Scientist: The target is D-alanine--poly(phosphoribitol) ligase subunit 2, with this sequence: MEKLLEILNDIQPDADYETCTTLIDDEVLDSFAILSIVGELEEAFDIEITPVDIVPENFNSAQALWDMVQRLQEA

The starting design is an 88-residue minibinder: SLRRGPLPPEVARLIREALRLMRRLRADFAYELVRLAVERGESHQGIAISLEIAIMIVEAKFRRTGEGAGEVRRVRRAAERAVRRLRA

Predicted complex (target, then binder):
């Protein structure tokens, strides 16, 4: 979780990742940020993020992103 | 921005053209990203984001080889037009 938050703040430092649940819906994360997050998460956690995973439900909050990472680590 | 529902006919046409070209380019990740967003009935913003990501992926893939430059430009044009209408 701490590593995830470091990645998010490095890519988009202006978001409140403790409280925001609309990172995609409110355009806090743009498409460039999303693609950057995907690459950084894949490298940091040794996972493969695929098109089925890249959905607003998984990217709208730091917790949703963390749940996705943990799920993909278990696959 | 969170509009859902059927895509306007012109947007649907532009997306089909982009998908056809991505398939011809064998840009499978980009193709699936957009196809799944449409099939799942994502919001217009979600579909627009998928199109923008797909453009970046296609351009990165073919920047290294130079192959298919004309088709890559056509993907960008179709996808960008669709995004503008989705966000209008």
């Amino acid at each position: 979780m701490e590593k995830l938050l470091e990645i998010l703040n490095d890519i988009q430092p202006d978001a409140d990742y403790e409280t925001c649940t609309t990172l995609i819906d409110d355009e806090v994360l743009d498409s460039f940020a999303i693609l950057s997050i995907v690459g950084e998460l894949e490298e940091a956690f040794d996972i493969e993020i695929t098109p089925v995973d890249i959905v607003p439900e998984n990217f709208n909050s730091a917790q949703a992103l963390w749940d996705m990472v943990q799920r993909l680590q278990e696959a | 921005s969170l509009r859902r529902g059927p895509l306007p006919p012109e947007v649907a046409r532009l997306i089909r053209e982009a998908l056809r070209l991505m398939r011809r380019l064998r840009a499978d990740f980009a193709y699936e990203l957009v196809r799944l967003a449409v099939e799942r009935g994502e919001s217009h913003q979600g579909i627009a984001i998928s199109l923008e990501i797909a453009i970046m992926i296609v351009e990165a893939k073919f920047r290294r080889t130079g192959e298919g430059a004309g088709e890559v430009r056509r993907v960008r044009r179709a996808a960008e037009r669709a995004v503008r209408r989705l966000r209008a």

How does it sit on the target?

Colleague: Mainly through its second and third helices. On the second, binder residues F29, E32, L33 and L36 gather around the target's P51 and nearby T50, V52 and I54. On the third, I49, E52, I53, M56 and I57 cover the target helix bearing S31, F32, I34 and L35. The binder's L2 and Q45 reach the target's acidic loop residues D25 and E27. All the structures and binding outcomes here are computer predictions, not measurements.

Scientist: The first step is F29H. The binder's phenylalanine rests against target T50, P51 and I54. What happens with a different ring?

Colleague: The replacement is predicted to impair binding severely, and the variant has no reliable placement on the target. Histidine is smaller and more polar, so it is probably a poor partner for the nonpolar surfaces of proline and isoleucine. The starting design remains the parent sequence, the one on which the next replacement is made.

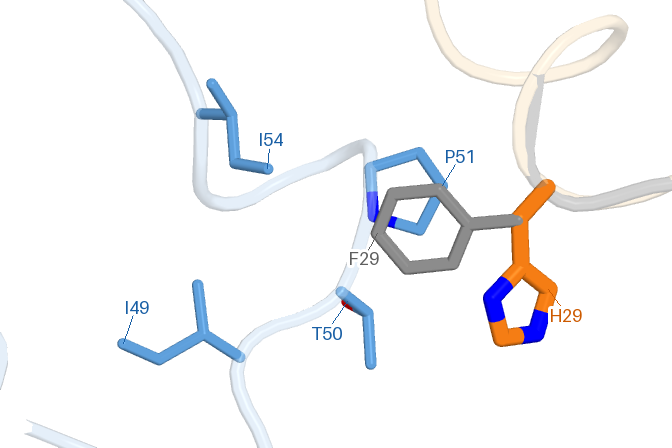
F29H laid onto the earlier design's pose near target I49, T50, P51 and I54, with the old side chain gray, the new one orange and target residues blue. These views use one predicted model apiece and draw its polar contacts as dashes; a bond that most other predictions lack is treated as absent in the text.

Scientist: What about L2A, in the binder loop where leucine leans on target D25?

Colleague: Predicted binding is essentially unchanged. Alanine only grazes D25, which suggests that the contact between a greasy leucine and a charged aspartate contributes little. The parent sequence keeps L2.

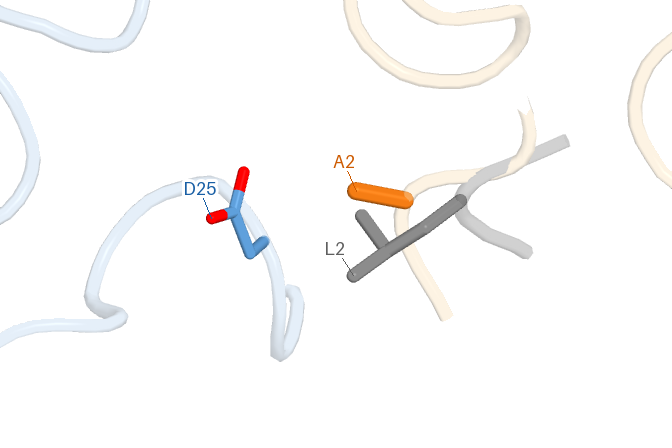
L2A beside target D25.

Scientist: I53 lies in the binder's third helix, against target S31 and I34. How does I53L fare?

Colleague: It is computed to be unfavorable and is not kept. Leucine retains those contacts and adds target L35, and binder R40 gains a hydrogen bond to the backbone of target V52. However, binder E52 stops packing against S31. Leucine branches farther from the backbone than isoleucine, and that shape may fit less well despite the added contacts.

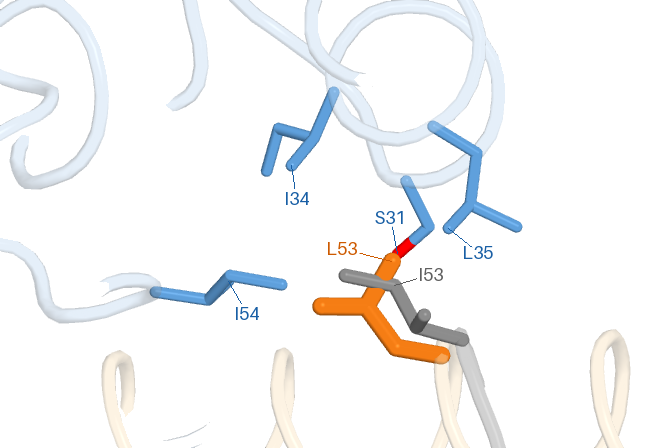
I53L with target S31, I34, L35 and I54.

Scientist: Back at F29, over target T50, P51 and I54, the next replacement is F29M.

Colleague: That is predicted to impair binding heavily, leaving no dependable binding arrangement, so F29 stays. Methionine is nonpolar but flexible, and it lacks a ring. Taken with histidine, this suggests that the site needs a broad, flat, hydrophobic face, which aromatic rings often present to proline.

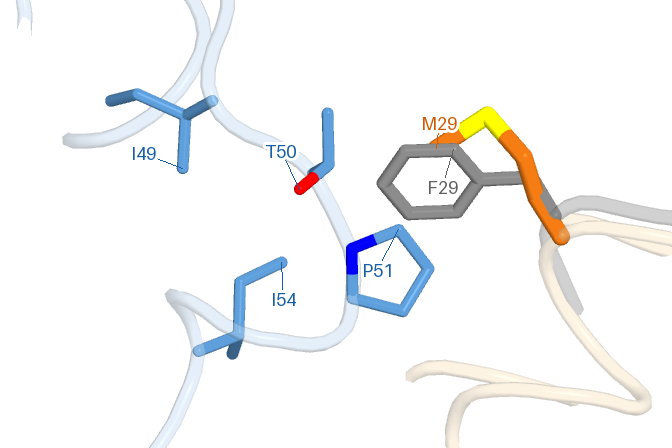
F29M with target I49, T50, P51 and I54.

Scientist: The binder's E52 packs against target S31 and hydrogen bonds to it. What does E52I do?

Colleague: The computed effect is strongly unfavorable, with no trustworthy pose, and the replacement is dropped. Isoleucine's side chain cannot accept a hydrogen bond, so the serine probably loses a polar partner that helps locate the binder's helix.

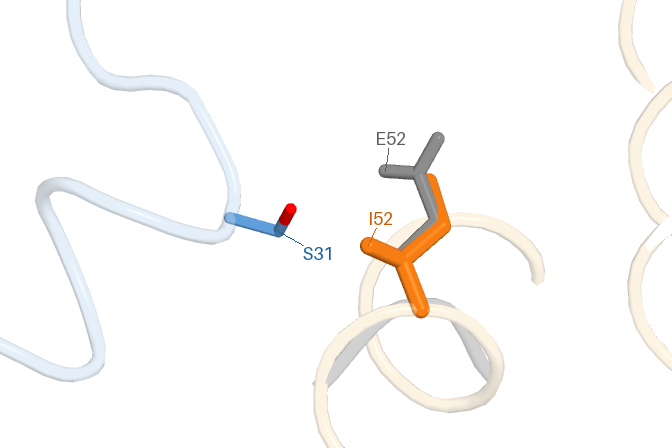
E52I laid onto the earlier design's pose, beside target S31.

Scientist: And Q45E? That glutamine, early in the binder's third helix, touches target E27.

Colleague: It is predicted to impair binding greatly, and no convincing complex emerges. The side chain hardly changes in size, but a neutral amide becomes a negative carboxylate. Repulsion from the target's acidic stretch, D25 through E27, is the likely cause. Q45 is retained.

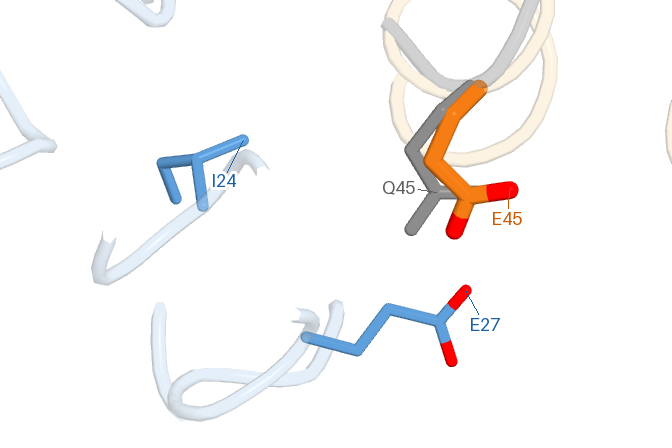
Q45E laid onto the earlier design's pose, near target I24 and E27.

Scientist: Next is L36E, where the binder's second helix meets target P51 and V52.

Colleague: This is computed to be highly unfavorable, and the variant's position on the target is uncertain. Leucine presumably fits closely against these nonpolar side chains, whereas glutamate changes the shape and brings a charge with nothing there to balance it. The parent sequence is unchanged.

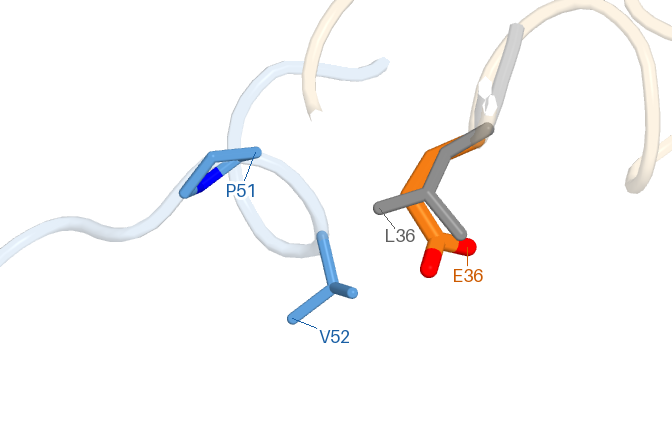
L36E with target P51 and V52.

Scientist: How about I53V, shortening the isoleucine that contacts target S31 and I34?

Colleague: Valine is predicted to impair binding and is set aside. It touches S31, I34 and L35, and binder Q45 gains a hydrogen bond to the backbone of target I24, but binder E52 loses both its hydrogen bond and its packing with S31. Since leucine also falls short, isoleucine's particular combination of length and branching seems to matter.

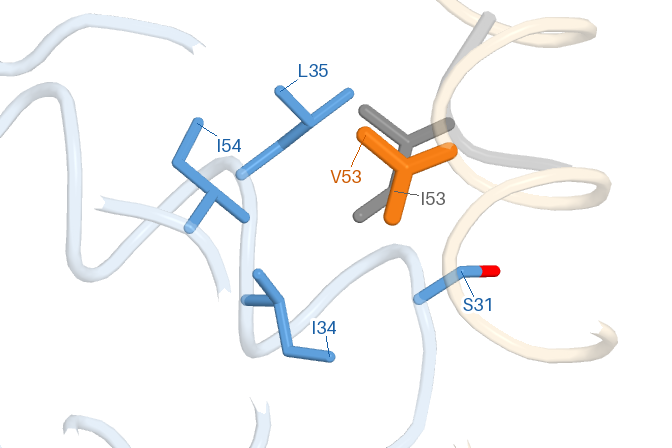
I53V with target S31, I34, L35 and I54.

Scientist: E52L puts leucine in place of the binder glutamate that bonds to target S31. What is the result?

Colleague: It is predicted to impair binding sharply, again without a credible pose, so E52 remains. Two differently shaped hydrocarbons now give the same result, which points to the missing polar group as the cause.

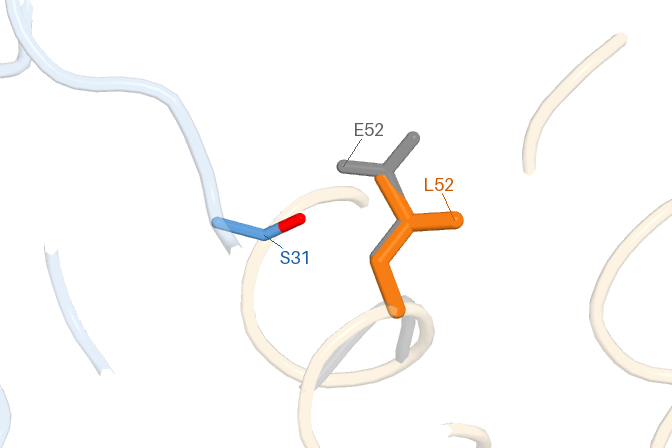
E52L laid onto the earlier design's pose, beside target S31.

Scientist: Farther along the binder's third helix, A60 has no consistent contact with the target. What does A60Q do?

Colleague: It is predicted to improve binding, and this variant becomes the parent sequence. Glutamine makes no consistent target contact either, so the contacts do not explain the gain.

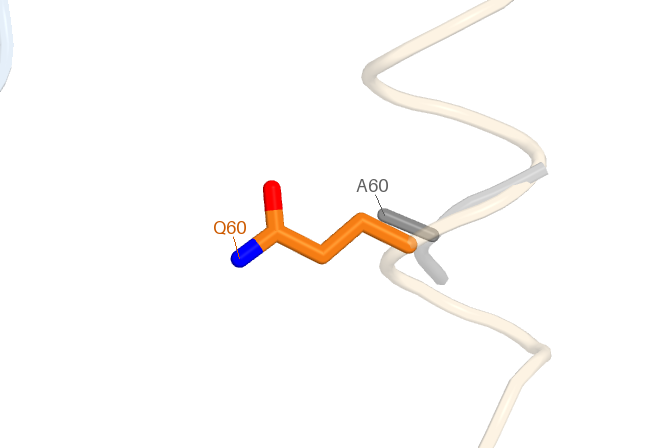
A60Q, with no target residue close enough to be drawn.

Scientist: On that parent sequence, the next step is L36M, at the leucine against target P51 and V52.

Colleague: The replacement is computed to be very unfavorable, and L36 stays. Methionine still touches both residues, so the contacts alone do not account for the drop. With glutamate also doing badly, a reasonable inference is that the site wants leucine's compact, branched shape as well as its hydrophobicity.

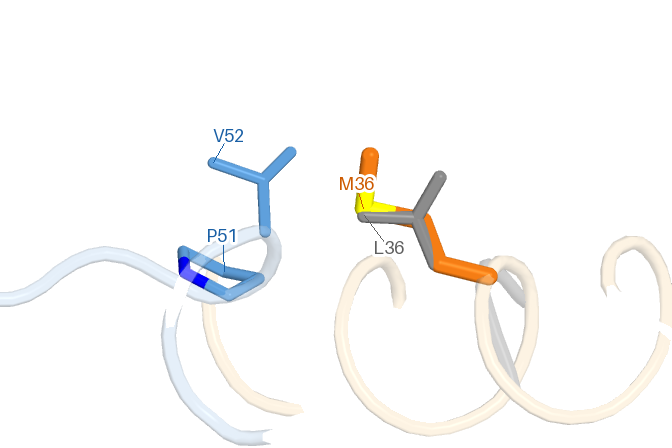
L36M with target P51 and V52.

Scientist: I53L comes up again, now with Q60 present. The isoleucine still sits against target S31 and I34. How does it compare?

Colleague: Once more it is predicted to impair binding and is left out. Leucine adds target L35 as before, but this time the loss is a hydrogen bond that binder Q45 makes to target E27 in the current parent sequence. Each replacement at 53 disturbs a polar residue's contact, so isoleucine may help seat the whole helix.

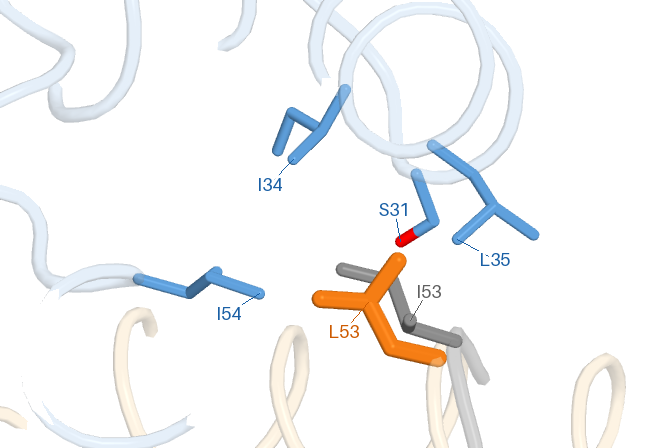
I53L in the design carrying Q60, with target S31, I34, L35 and I54.

Scientist: What about E32T? This glutamate on the binder's second helix lies against target P51.

Colleague: It is predicted to impair binding substantially, so E32 is kept. Threonine still reaches P51, and the contacts offer no clear explanation. It is shorter, uncharged and less suited to helices, so it might unsettle the helix that also carries F29 and L36.

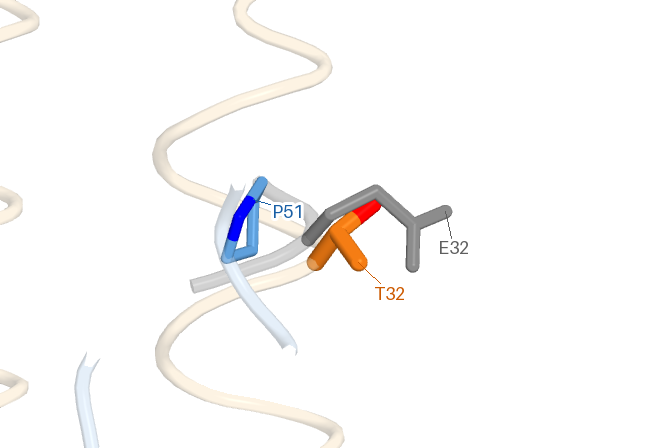
E32T beside target P51.

Scientist: The binder's M56 spans target S31, F32 and L35. What happens with M56L?

Colleague: That is computed to be favorable, and L56 joins Q60 in the parent sequence. Leucine touches the same residues. Elsewhere, binder I49 regains contact with target I34, and binder Q45 trades its hydrogen bond to target E27 for one to the backbone of target I24. Leucine may cover this largely hydrophobic patch with less flexibility to give up on binding.

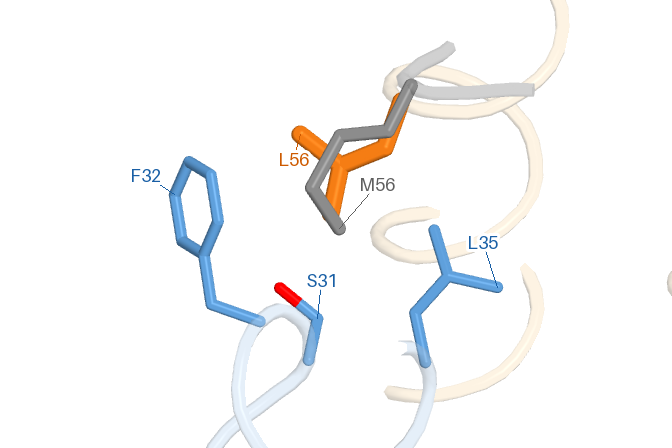
M56L with target S31, F32 and L35.

Scientist: Then G46W, early in the binder's third helix, where glycine just brushes target P56?

Colleague: Tryptophan is predicted to improve binding and is carried forward. It reaches target I24, I34, I54, V55 and P56, probably filling a hydrophobic hollow that glycine leaves empty. Binder Q45 now hydrogen bonds to target E27 and the backbone of D25 instead of I24, and binder E52 recovers its hydrogen bond to target S31. Binder R40 and I49 lose their contacts with target V55 and I34, respectively. Burying the large ring plausibly outweighs those losses.

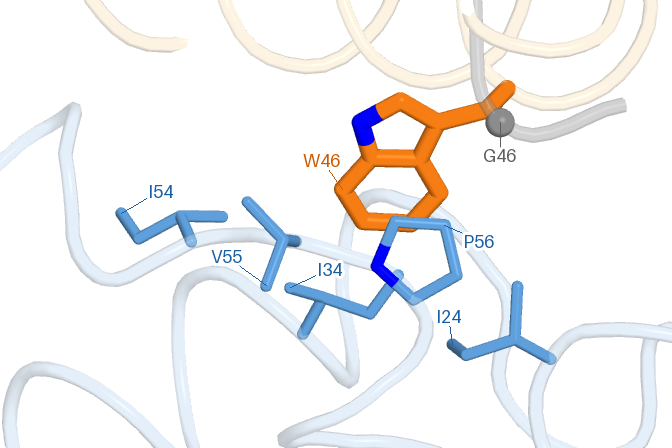
G46W with target I24, I34, I54, V55 and P56.

Scientist: In the binder loop before that helix, E42 touches target P56. What does E42P do?

Colleague: It is computed to be about neutral, so the parent sequence keeps E42. Proline also touches P56, while the backbone of binder I49 gains a hydrogen bond to target S31 and binder W46 loses contact with target I34. These shifts may offset each other, and the glutamate's charge seems dispensable.

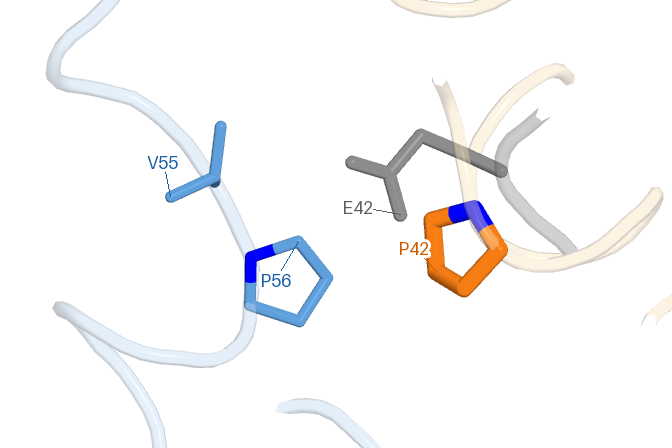
E42P with target V55 and P56.

Scientist: Which design is best overall?

Colleague: The one carrying A60Q, M56L and G46W. It is predicted to bind far better than the starting design, with a confidently modelled interface that also includes a salt bridge from binder R87 to target E27. Its sequence is: SLRRGPLPPEVARLIREALRLMRRLRADFAYELVRLAVERGESHQWIAISLEIAILIVEQKFRRTGEGAGEVRRVRRAAERAVRRLRA

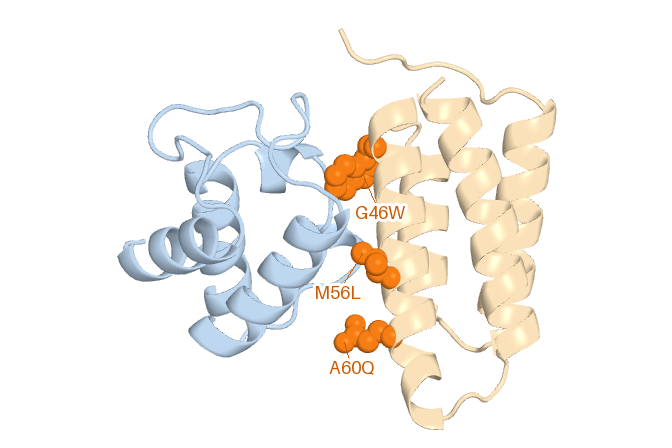
The whole final complex, with the target pale blue, the binder pale orange and the side chains that differ from the start as orange spheres.

Scientist: So what does this target want from a binder?

Colleague: The predictions favor well-fitted hydrophobic side chains flanked by specific polar ones. Around target P51, they favor an aromatic phenylalanine at binder position 29, glutamate over threonine at 32, and leucine at 36. Against the target helix from S31 to L35, they favor isoleucine at 53 and leucine at 56, with E52 as a hydrogen-bond partner for S31. The hollow between target I24, I34 and residues 54 to 56 suits a large tryptophan at 46, and the acidic loop suits a neutral hydrogen-bond donor, Q45. Binder L33 and I57 also line the interface but are untested. Q60 is favored for reasons that remain unclear, and positions 2 and 42 tolerate the replacements tried.

The predictions argue against negative charge at 36 or 45, a purely hydrocarbon side chain at 52, and histidine at 29. They also discourage treating hydrophobic residues as interchangeable: methionine at 29 or 36, and leucine or valine at 53, are all computed to be unfavorable.